Interviewer: The surface our minibinder covers is a helix, the loop after it and an adjoining strand on a nucleotidyltransferase domain-containing protein from Thermococcaceae.

The target sequence is: MGLYDLVGRRIREAFGERVEEVIIFGSRVRGDFRPDSDLGVLLVLRDGIKPEDWDGIGELSAELTLKLGVSVMIVPHGPREDSLYTTAKTEGLAV

The starting binder, 85 residues long, is: PSNELDPFDDEEKAELAKLLLELAERVADRLGISKAMDRLRMKAVVLIIREYLREIKEFIREIRRSGREATLEDVRDKIREWIAQ

Here is the predicted structure of the unmutated complex.
């Protein structure tokens, strides 16, 4: 199982049917990264972001960070098509 | 291809992740970044984790330079030191 597929699987296990999309984005996907660059993850939740989601995202970020040995930044997002979403879709990798 | 954490298995990494999160939560609290700040708190916690991940990797490299492999106990004890201040 590849690095990005592991990230996608764990996120879908944690958030279940709420997950609309999981998009890996940033310098690692563009190929202009340093070895210690963050792994950026856009988490699109079909019902939006709830206050209780922030704790779960932090826990999952810590878990994945230790598993992968690189910092994993999970950015929760609603189902809107703003510039962040558009950039992630354009240059990112859906998992 | 060395990630300094590669010698640790999934169970060991999960234990270290819980400690690292506890550390980051305490640091965020000390910085006055409360849970009510939602996105700012989450961002702060992840950034603190990133900085301590760098420190953990350097600590492991220092132990290797001394001629041995780092153990789970070495890393666990170091994180607990940071938690205790």
């Amino acid at each position: 199982m590849g690095l990005y597929d592991l990230v996608g699987r764990r996120i879908r296990e944690a958030f279940g049917e709420r997950v609309e999309e999981v998009i890996i984005f940033g310098s690692r996907v563009r190929g202009d990264f340093r070895p210690d660059s963050d792994l950026g993850v856009l988490l699109v939740l079909r019902d939006g972001i709830k206050p209780e989601d922030w704790d779960g995202i932090g826990e999952l970020s810590a878990e994945l960070t230790l598993k992968l040995g690189v910092s994993v930044m999970i950015v929760p997002h609603g189902p809107r098509e703003d510039s962040l979403y558009t950039t992630a879709k354009t240059e990112g990798l859906a998992v | 291809p060395s990630n300094e954490l590669d010698p640790f298995d999934d169970e060991e990494k999960a234990e270290l992740a819980k400690l690292l999160l506890e550390l980051a939560e305490r640091v965020a609290d000390r910085l006055g970044i409360s849970k009510a700040m939602d996105r700012l708190r989450m961002k702060a916690v992840v950034l603190i984790i990133r900085e301590y991940l760098r420190e953990i990797k350097e600590f492991i490299r220092e132990i290797r330079r001394s001629g041995r492999e780092a153990t789970l106990e070495d890393v666990r004890d170091k994180i607990r030191e940071w938690i205790a201040q």

How do they meet?

Designer: The binder's first helix lies against the target helix around Leu66. Its second helix reaches from the target's Trp54 across the strand at Met73 to the loop at Gly69. All the structures and binding outcomes here are computed, not measured.

Interviewer: The first candidate is D38F. The binder's Asp38 sits in a loop against the target's Trp54. What does phenylalanine do there?

Designer: It makes binding less likely than for the starting design, by the model. No reliable pose emerges, so I can only suggest that the loop has too little room for a bulky ring.

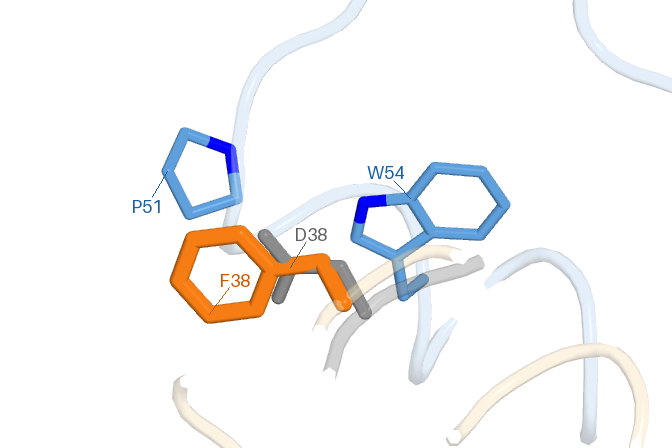
D38F is shown with the target's Pro51 and Trp54, with the old side chain in gray, the new one in orange and target residues in blue. In every panel, a dashed line is a polar contact in that particular model; the text counts only contacts that most of the models share.

Interviewer: What about L16K? Leu16, in the binder's first helix, rests on the target's Leu66.

Designer: The model rates this candidate less likely to bind and cannot place it with confidence. A charged lysine is probably a poor partner for that hydrophobic leucine.

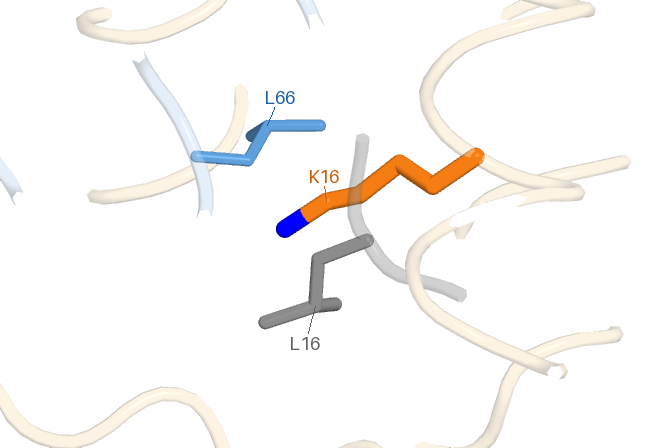
L16K is shown beside the target's Leu66.

Interviewer: In the binder's second helix, Ile49 touches the target's Ala62 and Thr65. How does I49W fare?

Designer: Binding is predicted to be less likely. The new contacts are uncertain, but tryptophan may be too large to fit where the two helices approach each other.

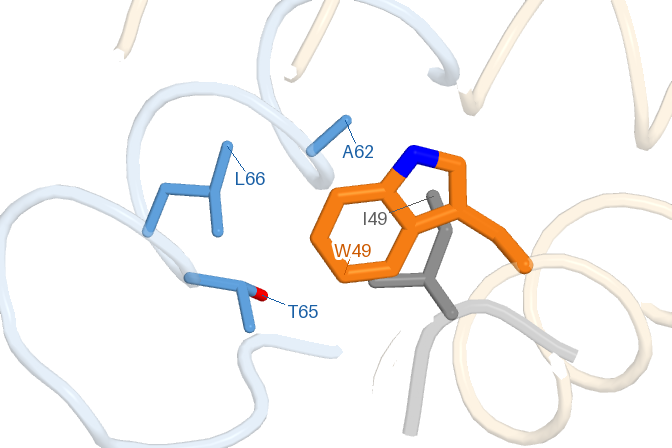
I49W appears with the target's Ala62, Thr65 and Leu66.

Interviewer: Further along that binder helix, Lys57 hydrogen-bonds to the backbone of the target's Gly69. What happens with K57L?

Designer: It is less likely to bind, by the model, and has no well-defined pose. Leucine's side chain cannot donate a hydrogen bond, which could account for the result.

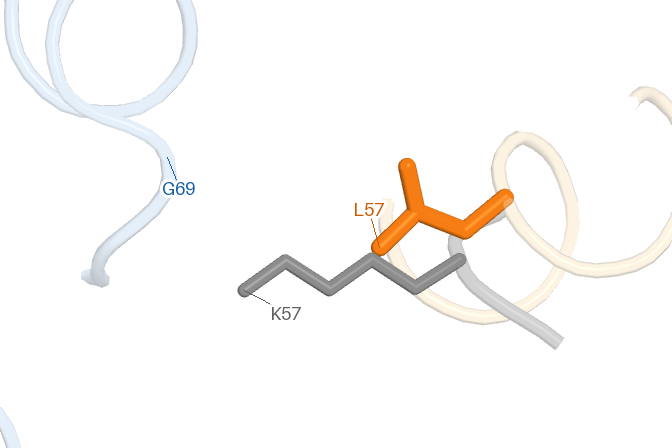
K57L is drawn next to the target's Gly69.

Interviewer: L53T puts a smaller, polar residue in the binder's second helix, where Leu53 leans on the target's Val70. What follows?

Designer: The model finds it about as likely to bind, so the starting design remains the running best. Threonine touches the target's Thr65 instead, and other contacts shift. The binder's Lys13 and Ala17 stop packing against the target's Leu66, for example, while its Asn3 gains a hydrogen bond to that residue's backbone. Gains and losses may roughly cancel.

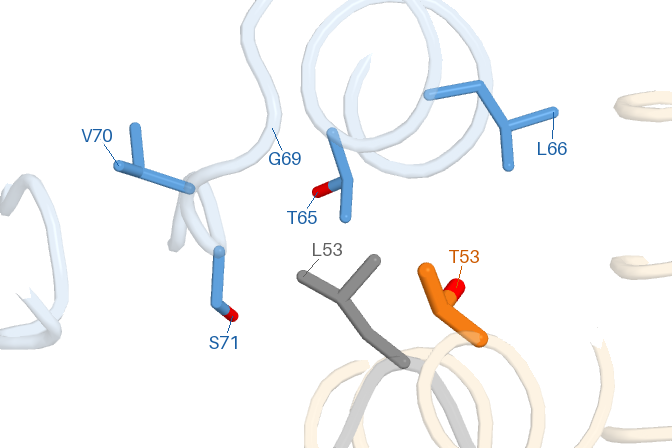
L53T is shown among the target's Thr65, Leu66, Gly69, Val70 and Ser71.

Interviewer: And L5H? Leu5, in the binder's opening loop, also contacts the target's Leu66.

Designer: This one comes out less likely to bind, with no dependable modelled arrangement. Histidine is more polar and probably covers the target's leucine less well.

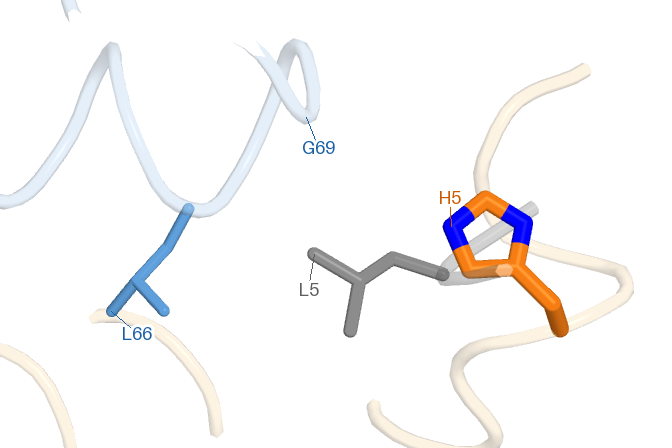
L5H appears with the target's Leu66 and Gly69.

Interviewer: Met42, in the binder's second helix, lies against the target's Trp54 and Ile57. What does M42I do?

Designer: It lowers the predicted likelihood of binding and leaves the pose unresolved. Both residues are hydrophobic, so shape may matter: flexible methionine can reach where the shorter, branched isoleucine cannot.

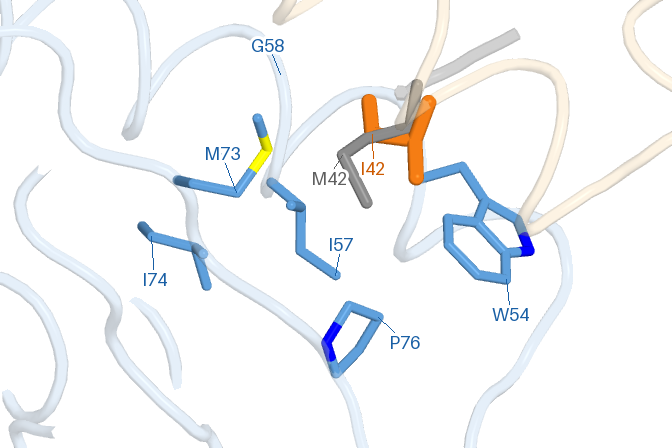
M42I is shown with target residues including Trp54, Ile57 and Pro76.

Interviewer: K57T returns to the binder lysine that bonds to the backbone of the target's Gly69. How does threonine compare?

Designer: By the model, it too is less likely to bind than the running best, and its placement is unclear. Threonine can donate a hydrogen bond but is short. Taken with leucine, that suggests the position needs both reach and a donor.

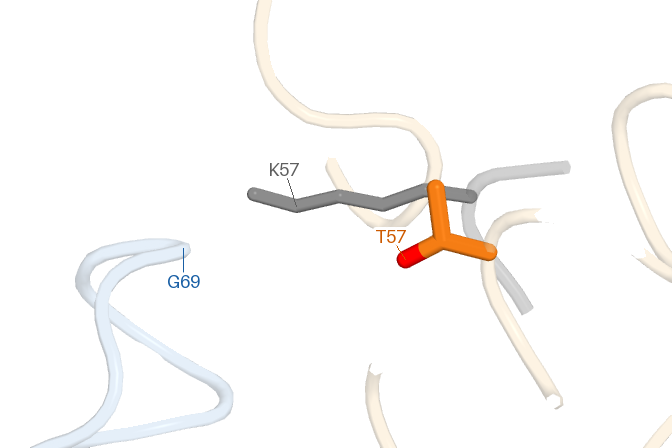
K57T is drawn beside the target's Gly69.

Interviewer: Ala17, in the binder's first helix, meets the target's Ala62 and Leu66. What comes of A17H?

Designer: The candidate is computed to be less likely to bind. There is no trustworthy complex to inspect, though a ring could easily crowd a space that suits alanine's methyl group.

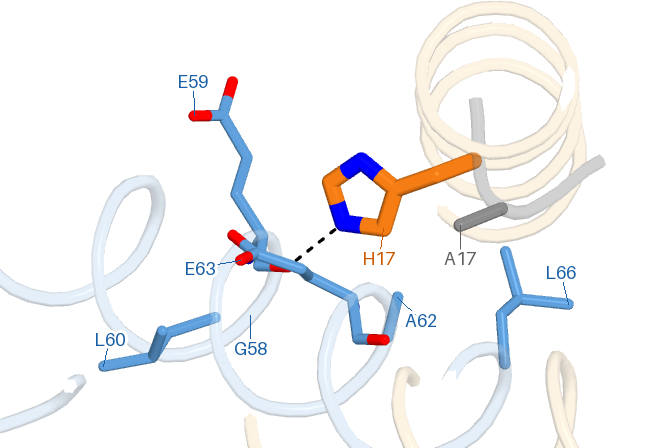
A17H appears with target residues including Glu59, Ala62, Glu63 and Leu66.

Interviewer: Arg50, in the binder's second helix, forms a salt bridge with the target's own Asp38 and touches its Ser71. What about R50A?

Designer: Binding becomes less likely, according to the model, which settles on no convincing pose. Alanine has neither the charge nor the length for that salt bridge, a plausible cause.

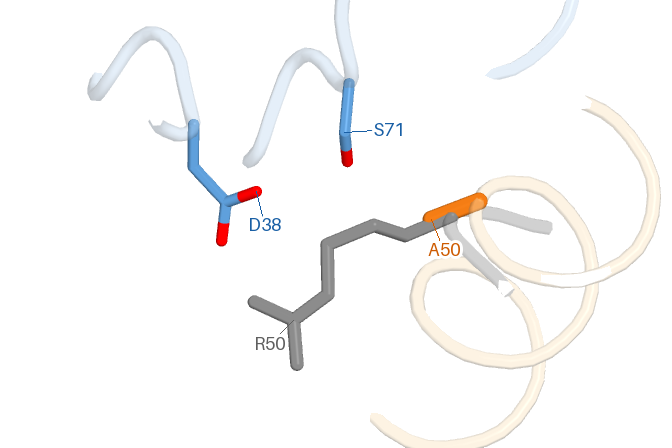
R50A is shown with the target's Asp38 and Ser71.

Interviewer: D38G changes the binder's Asp38, the loop residue against the target's Trp54. How does glycine do?

Designer: It is far more likely to bind, by the model, and becomes the running best. Gly38 only grazes the tryptophan, so added contact does not explain this. Since phenylalanine goes the other way, I infer that the loop benefits from less bulk or from a backbone shape that glycine adopts easily.

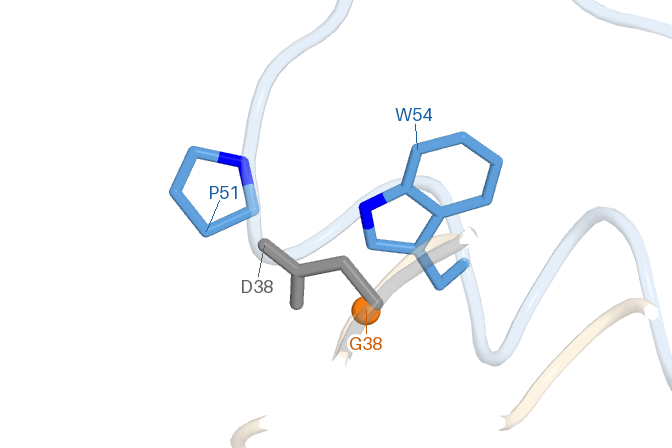
D38G is drawn with the target's Pro51 and Trp54.

Interviewer: With D38G carried forward, what does L47I do? Leu47, in the binder's second helix, rests on the target's Met73.

Designer: The prediction makes it less likely to bind than the running best. Ile47 keeps no steady contact with the target, and a salt bridge from the binder's Arg54 to the target's Asp36 disappears. Branching closer to the backbone may pull the side chain away from the methionine.

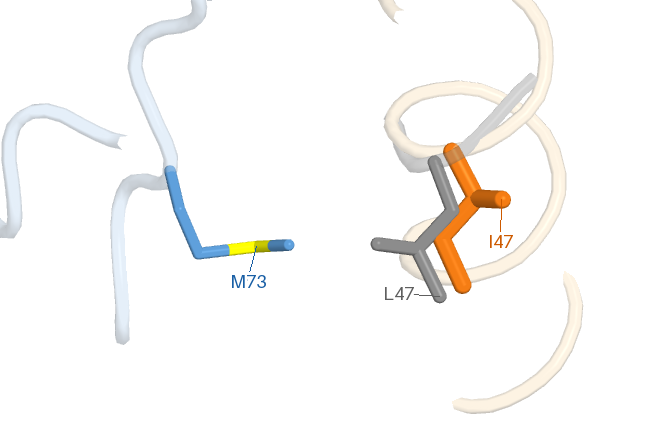
L47I appears beside the target's Met73.

Interviewer: Lys43, in the same binder helix, has no consistent contact with the target. What happens with K43Y?

Designer: Binding is far more likely, by the model, so the running best is now D38G+K43Y. Tyr43 settles against the target's Met73, and its ring probably extends the hydrophobic cover of the strand. Elsewhere, the binder's Leu20 meets the target's Leu66, and the binder's Asp10 pairs with the target's Lys67. The binder's Arg39 loses a hydrogen bond and its Arg54 loses the salt bridge, so neither seems essential.

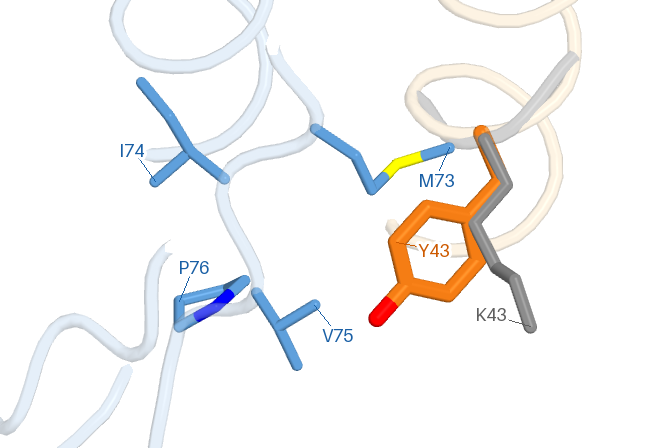
K43Y is shown with the target's Met73, Ile74, Val75 and Pro76.

Interviewer: L20N alters that Leu20, in the binder's first helix, which now touches the target's Leu66. What is the effect?

Designer: The model judges it far less likely to bind, so leucine stays. Asn20 still touches the same target residue, while the binder's Asp10 loses its salt bridge. The likely cost is burying a polar amide against a side chain that offers no hydrogen bonds.

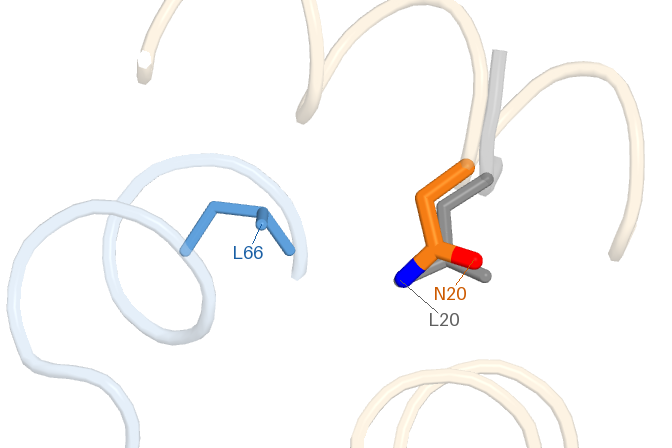
L20N is drawn next to the target's Leu66.

Interviewer: Val46, in the binder's second helix, sits against the target's Met73. How does V46Q fare?

Designer: It is more likely to bind, by the model, and joins the running best. Gln46 keeps that contact, packs against the target's Ser61 and Ile74, and hydrogen-bonds to Ser61 and the Ile74 backbone. Its amide thus finds partners on both helix and strand. That may outweigh the binder's loss of the Asp10 salt bridge and of Tyr43's contact with the target's Met73.

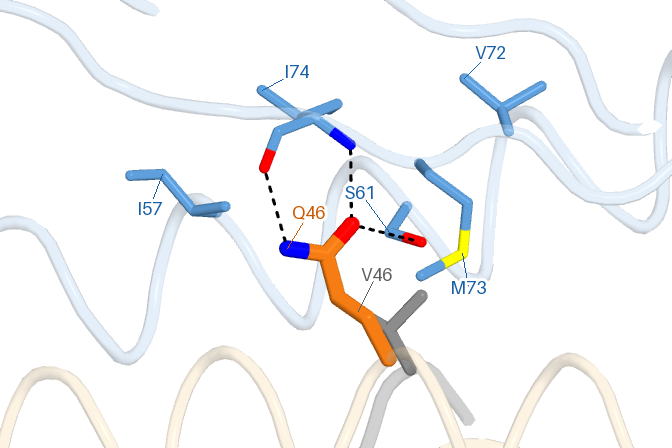
V46Q appears with the target's Ile57, Ser61, Val72, Met73 and Ile74.

Interviewer: K13E reverses a charge in the binder's first helix. Lys13 touches the target's Leu66 and Lys67 and hydrogen-bonds to the latter's backbone. What results?

Designer: This candidate is predicted to be less likely to bind and is set aside. The binder's Glu13 and Asp10 both form salt bridges with the target's Lys67. However, its positions 13 and 17 no longer touch the target's Leu66, and its positions 3 and 13 lose hydrogen bonds to the target backbone. The charge pairs probably do not repay those losses.

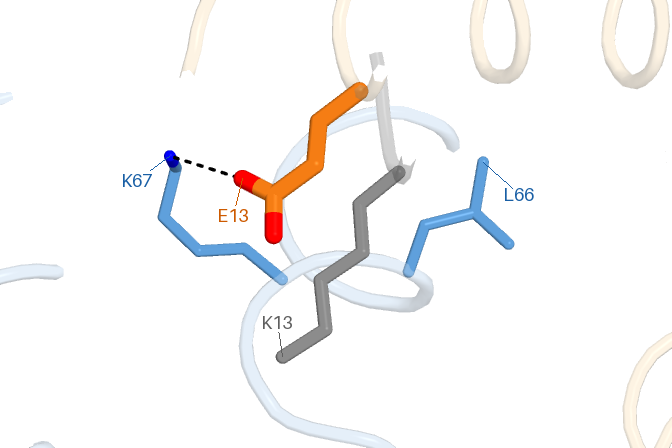
K13E is shown with the target's Leu66 and Lys67.

Interviewer: Which design ranks highest overall?

Designer: D38G+K43Y+V46Q, which by the model is far more likely to bind than the start and has a confidently predicted interface.

Its sequence is: PSNELDPFDDEEKAELAKLLLELAERVADRLGISKAMGRLRMYAVQLIIREYLREIKEFIREIRRSGREATLEDVRDKIREWIAQ

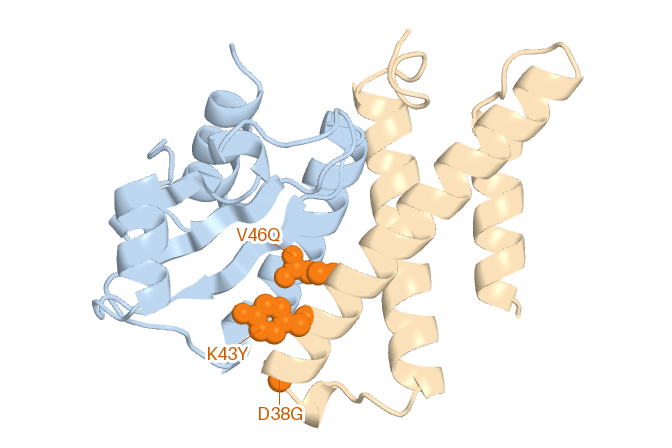
The whole final complex is shown with the target in pale blue, the binder in pale orange and the side chains changed by D38G+K43Y+V46Q as orange spheres.

Interviewer: So what does this target want from a binder?

Designer: The predictions favor hydrophobic cover for the target's Leu66, supplied by the binder's Leu5, Leu16, Leu20 and small Ala17, with Ile49 against the same target helix. Near the target's Trp54, they favor glycine at binder position 38 and flexible methionine at 42. Along the strand, they favor the binder's Leu47 on the target's Met73, and tyrosine at binder position 43, which ends up against the target's Pro76.

Polar binder residues do best where they can reach a partner: Gln46 to the target's Ser61 and Ile74 backbone, Arg50 to its Asp38, and Lys13 and Lys57 to its backbone at Lys67 and Gly69. The predictions argue against polar replacements for the leucines around the target's Leu66, rings at binder positions 17, 38 and 49, isoleucine at 42 or 47, shorter side chains at 50 and 57, and a reversed charge at 13.